# Nanobody edits against a Bacteroidota SDR family oxidoreductase

The target was an SDR family NAD(P)-dependent oxidoreductase from Bacteroidota.

Target sequence: MSKLKNKVAVITGGNSGIGFGIAEAFKNEGASGTITGRNEVTLNNAVAALKSDFIGIAGDVTKSDDLENIFKKTSDKFGKIDVLVVNAGGVVDGLPMADIENITEEGYDRYMDLNLKSSYFTVKKALPYLNDGASIILIGSSAAHRAAPGMAIYSAAKAAIISLAKGLSLDLLPRKIRVNTLSPDL

Starting nanobody, numbered sequentially along the chain: QVQLQESGGGLVQPGGSLRLSCAASGSVSSPAIWGWYRQTPGNQRELVATILGPSFKDYADSLKGRFTISRENAENTVYLQMNSLKPEDTAIYYCKYDNPFLPGVDEEYWGQGTQVTVSS

Co-folded model of the target and the binder:
């Protein structure tokens, strides 16, 4: 079954977890493309497992220059992108989630940057490199629908991803680019 | 018209085991995420397990170690092995297929559910 034969994919956060699972499934269906991650060790291991069909580009999705580099290098090697999976997110390295009494303004900003802002700008930076008719998947979380102590900002960002997908789908309709959310833990 | 059909539910004593199956009645696309969910009366469906591709499996934290999701290669069938069953596992179990990945294709299917009852 080669449903993605000759298709180009980019998976942010594709070096571990569900991101790697998606990349592996895509490879098994004939796709080529790029996975990204900040941790070079896990990225190199993931690339080795995906062999020559995928490349790894280290990068921080909160940095505009890193996003541009990821998409430019992908396009240079494989051509325009057919599937974009926006999965990078989660806990900020070195900064555990904190409740409202303990969160700092820096902590707030870094969580929003990683879990909401980076998703928007990942899509924006990808646009010149996407084929018309491409599929964009924003990876969500059940935290968008459930409350837990210490998770208010993360949950708010993930709830905003749902609304963002709706708006981006309308913006990209003229190019027949679909934007959906996927919450594997929902 | 694709339909998912769960089977393998039933009545079992606490500590027992059941294996649920979910089969698609038509052609479904891959890659895709398959999942098992469960629902008790008056509550929302809750995730039990998901499987994607050859190596990604994820489980609800409270069920890890007792439940195992698996899938046969080249087949449209996913399984849930449930061991060490407890009365609180009593629910309707639903299979889900979800595939937003393919350009120009968006597929989501739910099964009709199979009842699991754990009672002495």

All structures and binding outcomes here were computed, and none was measured.

## CDR3 and CDR1 near the target's strands

The first candidate, Val105Trp in CDR3, was predicted to bind far worse than the starting design, which remained the baseline. Val105 had hydrogen-bonded through its backbone to the target's Arg178. The variant could not be placed reliably, perhaps because the bulky indole disturbed the loop shape behind that bond.

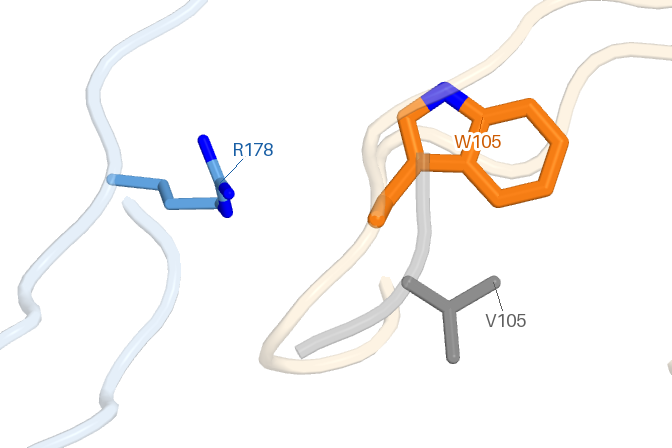
Val105Trp beside the target's Arg178, with the old side chain gray, the new one orange and target residues blue. These views use one predicted model apiece and draw its polar contacts as dashes; the discussion ignores those that don't recur across predictions.

Leu102Ile, Pro103His and Val105Tyr, made together in CDR3, had a strongly negative predicted effect. Leu102 had rested against the target's Lys3 and Leu4, Pro103 against its Asp82 and Val83, and the backbones of Leu102 and Val105 had bonded to its Arg178. No dependable complex emerged, and the loss could not be assigned to one edit.

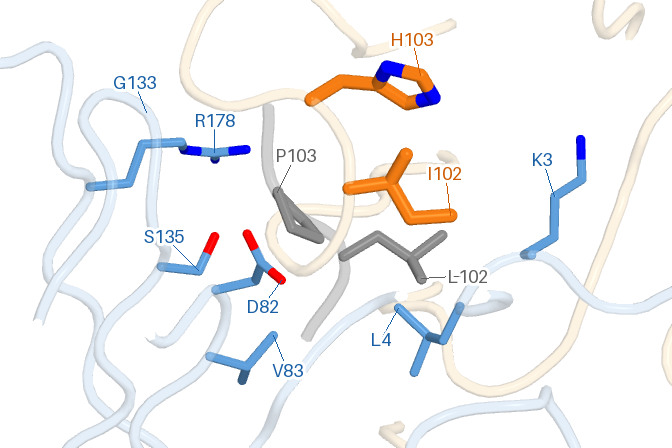
Pro103His and Leu102Ile with the target's Lys3, Leu4, Asp82, Val83 and Arg178.

Combining Ile33Val in CDR1 with Pro103Asn and Gly104Trp in CDR3 also gave much lower predicted affinity. Ile33 had contacted the target's Leu182, while Gly104 had only grazed its Gly133 and Arg178. The binding mode became uncertain. Replacing both a rigid proline and a flexible glycine may have reshaped the turn, although the shorter side chain at 33 could also have contributed.

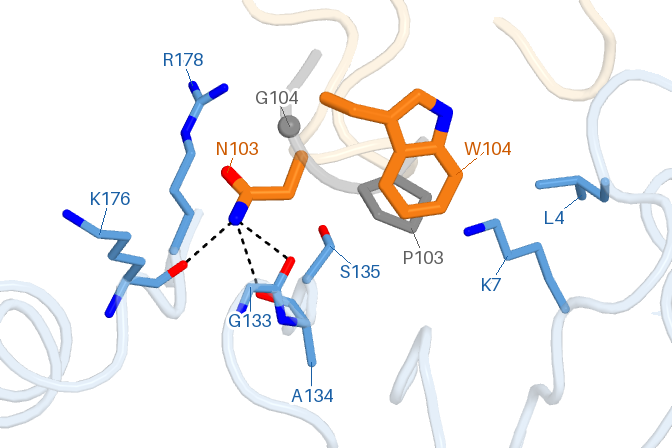
Pro103Asn and Gly104Trp near the target's Leu4, Lys7, Gly133 and Arg178.

## CDR2 and the tip of CDR3

Lys57Thr in CDR2 improved predicted binding and became the baseline. Lys57 had made no lasting contact, whereas Thr57 formed a backbone-to-backbone hydrogen bond with the target's Asp185. Threonine favors an extended backbone, which may have helped this pairing.

The whole nanobody also shifted. In CDR1, Ser27 and Ser29 reached the target's Lys3, Ser30 now used its backbone to bond to the target's Glu29, and Pro31 lost the target's Leu4 and Glu29. The gain may therefore have extended beyond one bond.

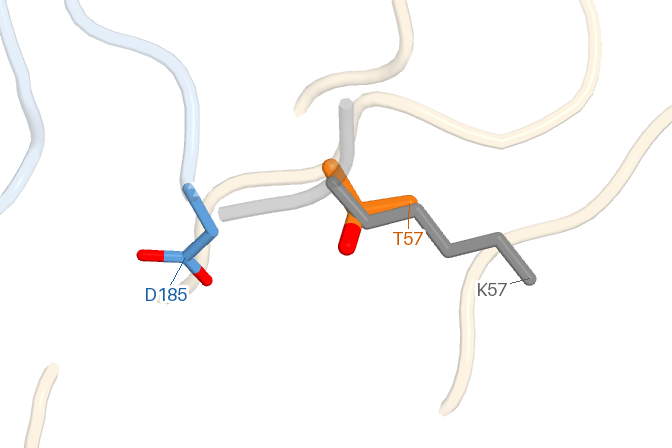
Lys57Thr and the target's Asp185, with the old binder laid onto the new pose.

With Phe101Glu in CDR3, the candidate ranked far below the baseline. Phe101 had occupied a hydrophobic pocket formed by the target's Ile22, Phe26, Val85, Ile137 and Leu182. Burying a carboxylate there would be costly, which probably explains why the variant had no trustworthy placement.

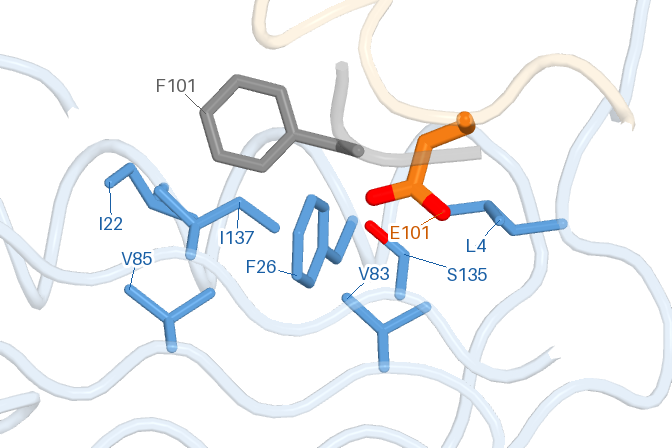
Phe101Glu laid onto the earlier design's pose, among target residues including Ile22, Phe26, Val85 and Ile137.

Predicted binding was sharply reduced by Leu52Asn in CDR2. Leu52 had lain against Ile18 on a target helix, and the variant yielded no well-defined complex. A polar amide was presumably a poor partner for that nonpolar surface.

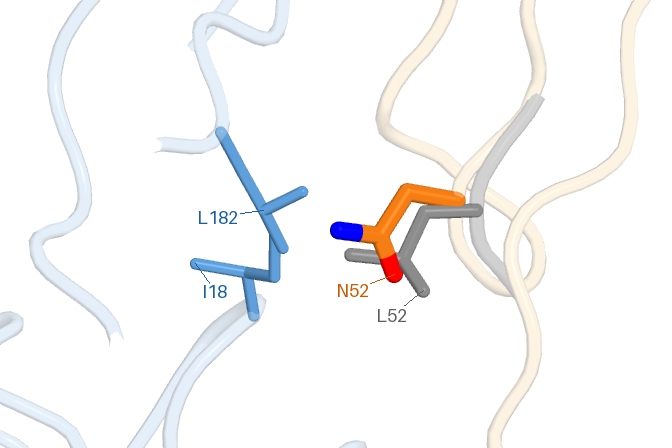
Leu52Asn laid onto the earlier design's pose, near the target's Ile18 and Leu182.

At the next CDR2 position, Gly53Leu raised predicted affinity and was carried forward. Gly53 had had no consistent partner, but Leu53 settled against the target's Gly21. A glycine leaves an open spot on a helix surface, which the leucine plausibly filled. The binder's Ser29 also gained contact with the target's Glu29.

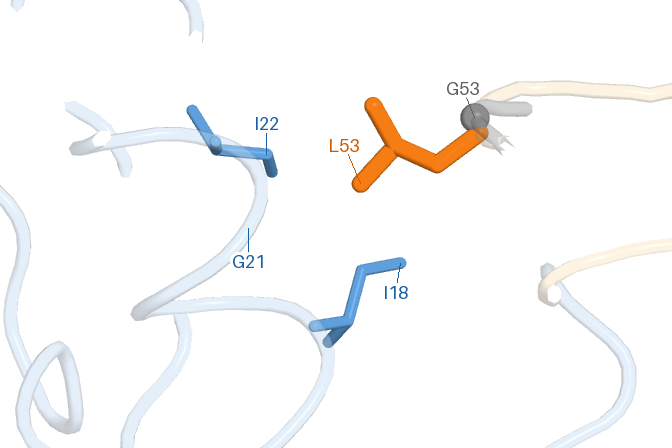
Gly53Leu against the target's Ile18, Gly21 and Ile22.

## The CDR1 edge and the CDR3 pocket

Ser29Arg in CDR1 was predicted to bind much worse than the new baseline. The small serine had sat against the target's Lys3 and Glu29. Arginine might have paired with the glutamate, but the variant's position on the target was unresolved. Its bulk, or repulsion from the lysine, may have outweighed any attraction.

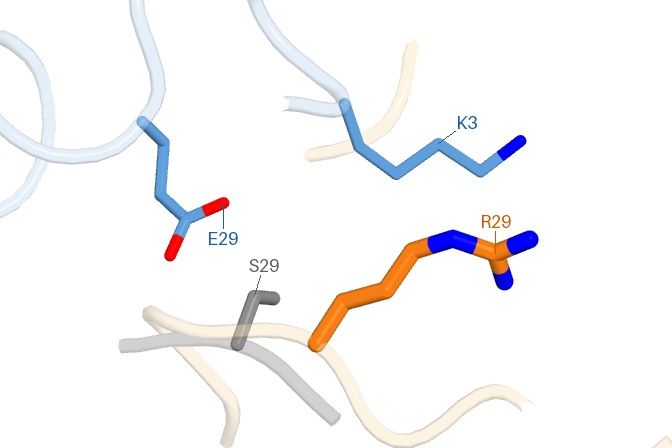
Ser29Arg near the target's Lys3 and Glu29.

The predicted effect of Pro100Gly in CDR3 was strongly negative. Pro100 had made backbone hydrogen bonds to the target's Ser135 and Arg178 and touched its Asn180. Glycine retains the carbonyl needed for such bonds, yet no reliable complex formed in the model, suggesting that the proline ring had held the loop in shape.

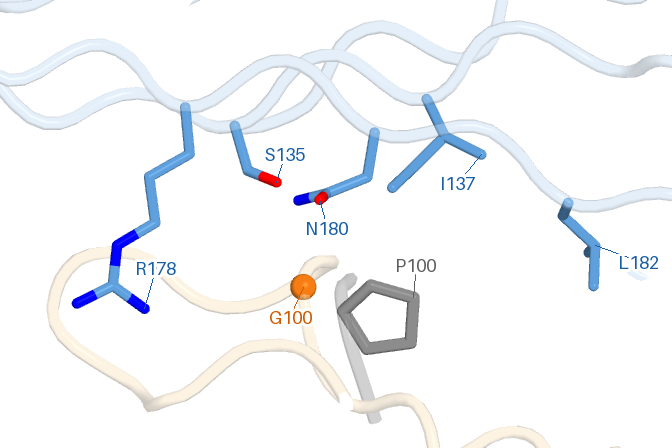
Pro100Gly with the target's Ser135, Ile137, Arg178, Asn180 and Leu182.

Phe101Trp likewise ranked far lower. Tryptophan reached the same target residues as phenylalanine: Ile22, Phe26, Val85, Ile137 and Leu182. However, the binder's Pro100 lost the target's Asn180, and its Pro103 lost the target's Lys7. The larger ring may have displaced the surrounding loop, though these changes did not fully explain so large a drop.

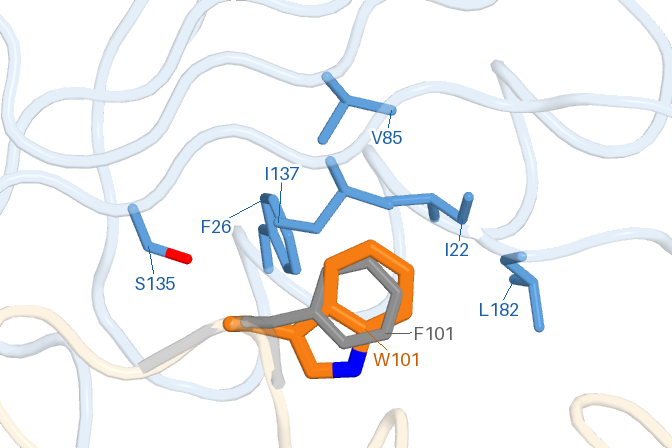
Phe101Trp among the target's Ile22, Phe26, Val85, Ile137 and Leu182.

## The CDR2 strand and the hydrophobic core

Three CDR2 edits, Leu53Glu, Asp58Leu and Tyr59Phe, together lowered predicted affinity greatly. Glu53 failed to keep leucine's contact with the target's Gly21. Leu58 touched the target's Pro184 and removed a like-charge approach to its Asp185, but gave up a salt bridge to its Arg146. Phe59 only brushed the target's Arg146 and Ser183, where Tyr59 had made a backbone hydrogen bond to that arginine.

The binder's framework Asp61 also lost its salt bridge to Arg146, and its Ser29 lost the target's Glu29. Release of the arginine was a plausible cause, but no edit was tested alone.

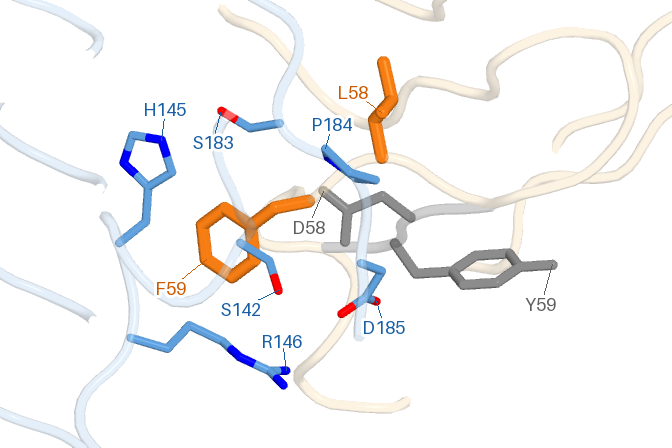
Asp58Leu and Tyr59Phe near the target's Arg146, Ser183, Pro184 and Asp185.

Phe101Leu was predicted to bind far worse. Leucine kept the hydrophobic character of the residue in the target's Ile22 and Phe26 pocket, but the model could not settle on a binding mode. Taken with the glutamate and tryptophan results, this suggested a pocket that needed the size and flat shape of a phenyl ring.

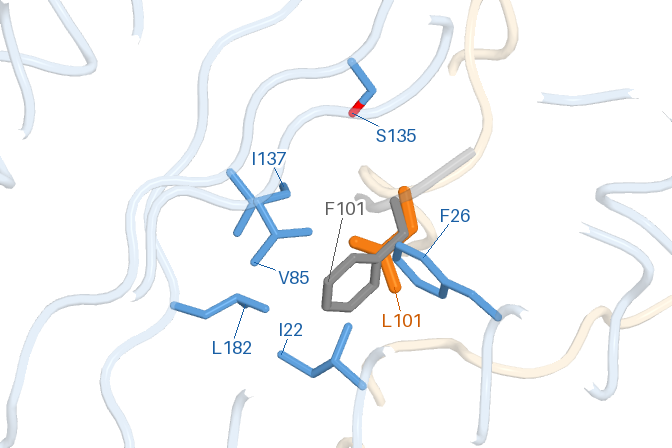
Phe101Leu with the target's Ile22, Phe26, Val85, Ile137 and Leu182.

Leu52Gly brought a large reduction in predicted binding. In this baseline Leu52 had touched the target's Ile18 and Leu182, and glycine held neither. The binder's Phe56 picked up the target's Pro184, which apparently did not compensate for the vacated hydrophobic space.

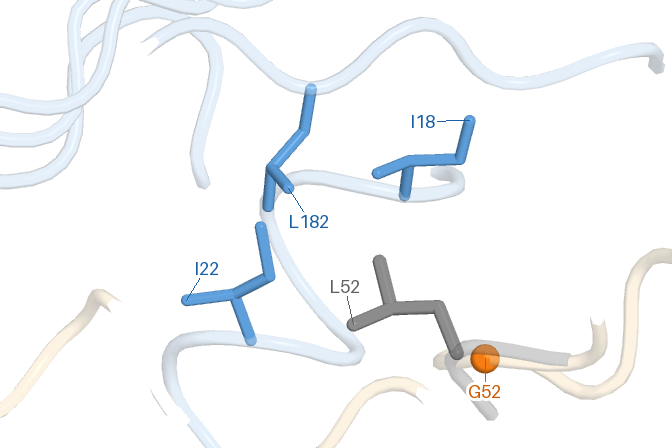
Leu52Gly beside the target's Ile18, Ile22 and Leu182.

For Leu102Gly in CDR3, predicted affinity was again much lower. Leu102 had covered the target's Lys3 and Leu4 while its backbone bonded to the target's Arg178. The variant lacked a credible placement, possibly because glycine both removed that cover and loosened the backbone.

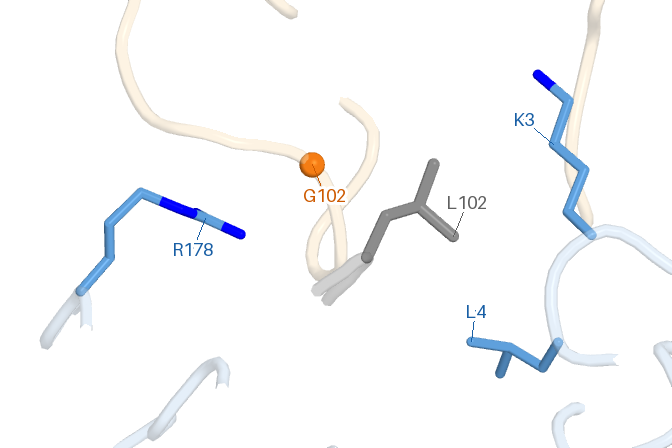
Leu102Gly laid onto the earlier design's pose, with the target's Lys3, Leu4 and Arg178.

## The CDR3 flank, CDR2 and CDR1

Trp34Met in CDR1, Pro54Glu in CDR2 and Asp106Arg in CDR3 had a positive predicted effect as a group, and all three entered the baseline. Positions 34 and 54 had no persistent target contact before or after. Asp106 had formed a salt bridge with the target's Arg178, whereas Arg106 hydrogen-bonded to its Asn180.

The binder's Phe101 gained a backbone bond to the target's Ser135, and the bond from Thr57 to the target's Asp185 reappeared. Contacts from the binder's Ser29 to the target's Glu29 and from Pro100 to the target's Asn180 were lost. The salt bridge was thus dispensable in this combination, but no single edit could be credited.

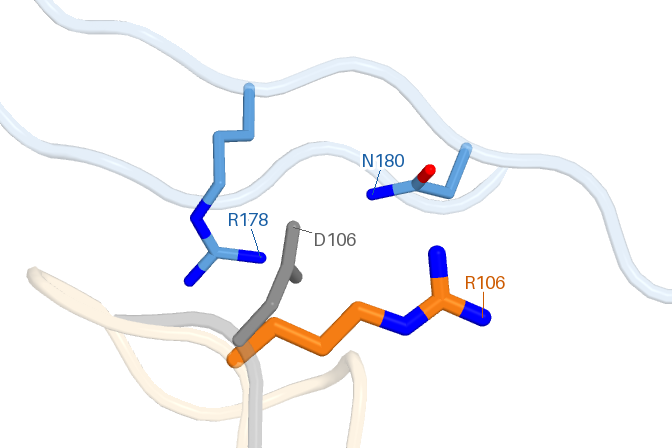
Asp106Arg with the target's Arg178 and Asn180.

The Leu52Lys candidate ranked far lower than this baseline. It put a charge where leucine had met the target's Ile18, and its placement was unreliable. As with asparagine and glycine, the likely cause was loss of a well-fitted hydrophobic side chain.

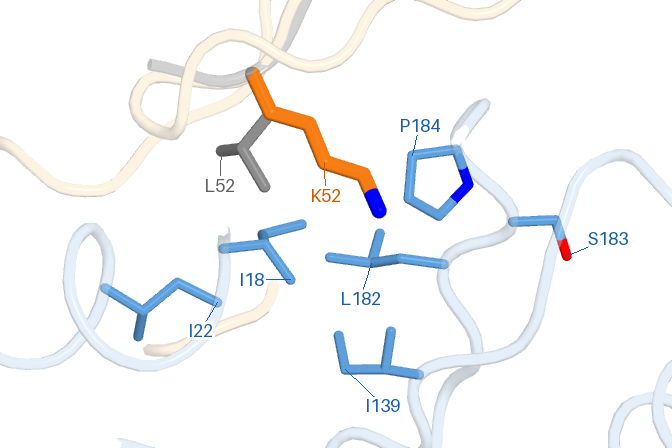
Leu52Lys laid onto the earlier design's pose, near target residues including Ile18, Ile22 and Leu182.

Ile33Pro in CDR1 reduced predicted binding severely. Ile33 had leaned on the target's Leu182, and no convincing complex was obtained without it. Proline has less reach and no backbone NH, so it may have both lost the contact and distorted the binder's strand.

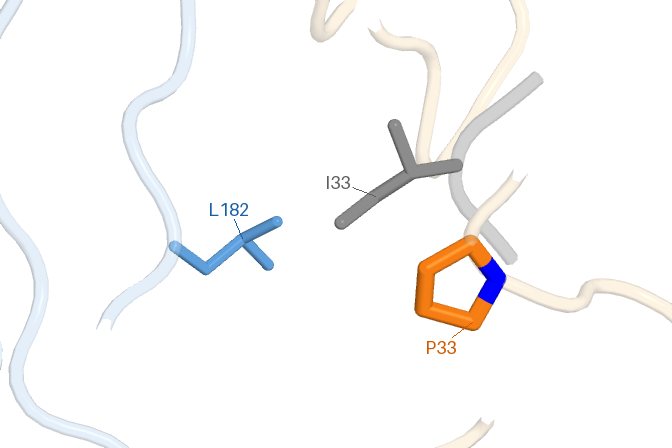
Ile33Pro next to the target's Leu182.

Pro31Ser, also in CDR1, left predicted binding essentially unchanged and was not adopted. Pro31 had touched the target's Ala25 and Phe26, and serine kept only Phe26. Meanwhile the binder's Ser29 gained a hydrogen bond to the target's Glu29, its Glu107 lay against the target's Lys3, and its Asp58 was no longer close to the target's like-charged Asp185. These small changes may have offset the lost contact.

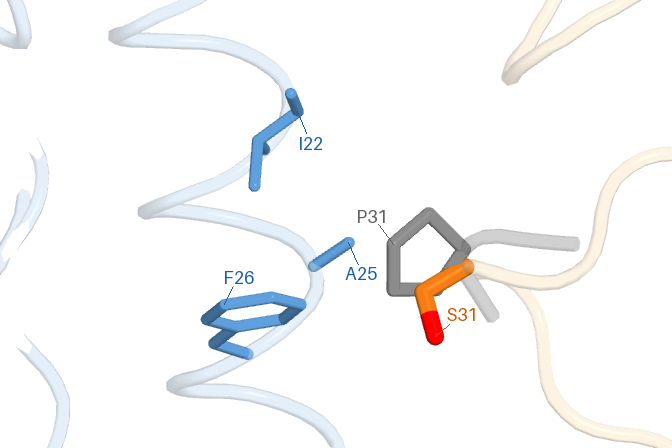
Pro31Ser with the target's Ile22, Ala25 and Phe26.

## The resulting interface

The best design carried Trp34Met, Gly53Leu, Pro54Glu, Lys57Thr and Asp106Arg. It was predicted to bind far better than the starting nanobody, with a confidently modelled interface.

Final sequence: QVQLQESGGGLVQPGGSLRLSCAASGSVSSPAIMGWYRQTPGNQRELVATILLESFTDYADSLKGRFTISRENAENTVYLQMNSLKPEDTAIYYCKYDNPFLPGVREEYWGQGTQVTVSS

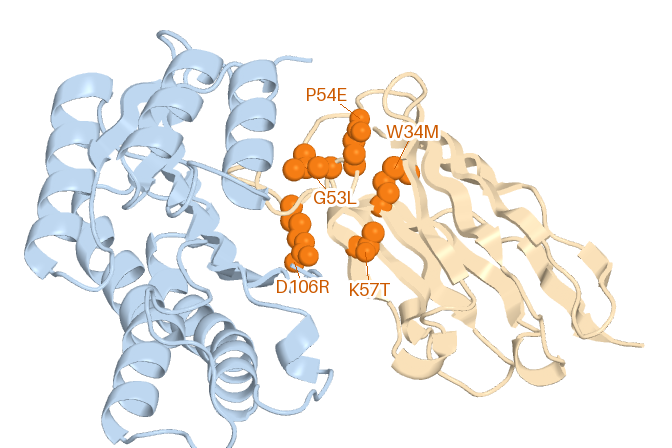
The final complex, with the target pale blue, the binder pale orange and side chains that differ from the start as orange spheres.

The predictions favored a hydrophobic core fitted to the target's helix and strands. Binder position 101 needed phenylalanine for the pocket of Ile22, Phe26, Val85, Ile137 and Leu182. Leucine suited position 52 against the target's Ile18, position 53 over its Gly21, and position 102 against its Lys3 and Leu4. Isoleucine suited position 33 beside its Leu182.

Around that core, the models favored backbone hydrogen bonds: from a CDR3 stiffened by Pro100 to the target's Ser135 and Arg178, and from Thr57 to its Asp185. The best design also kept the binder's acidic Asp58 and Asp61 at the target's Arg146, the turn at binder Pro103 and Gly104, and an arginine at 106 reaching the target's Asn180, although none of these was tested alone. Binder position 31 tolerated serine.

The predictions argued against polar or charged side chains at binder positions 52 and 101, glycine at 52, 100 or 102, and proline at 33. They also disfavored arginine at 29, tryptophan at 105, and either a larger ring or a smaller aliphatic side chain in place of Phe101.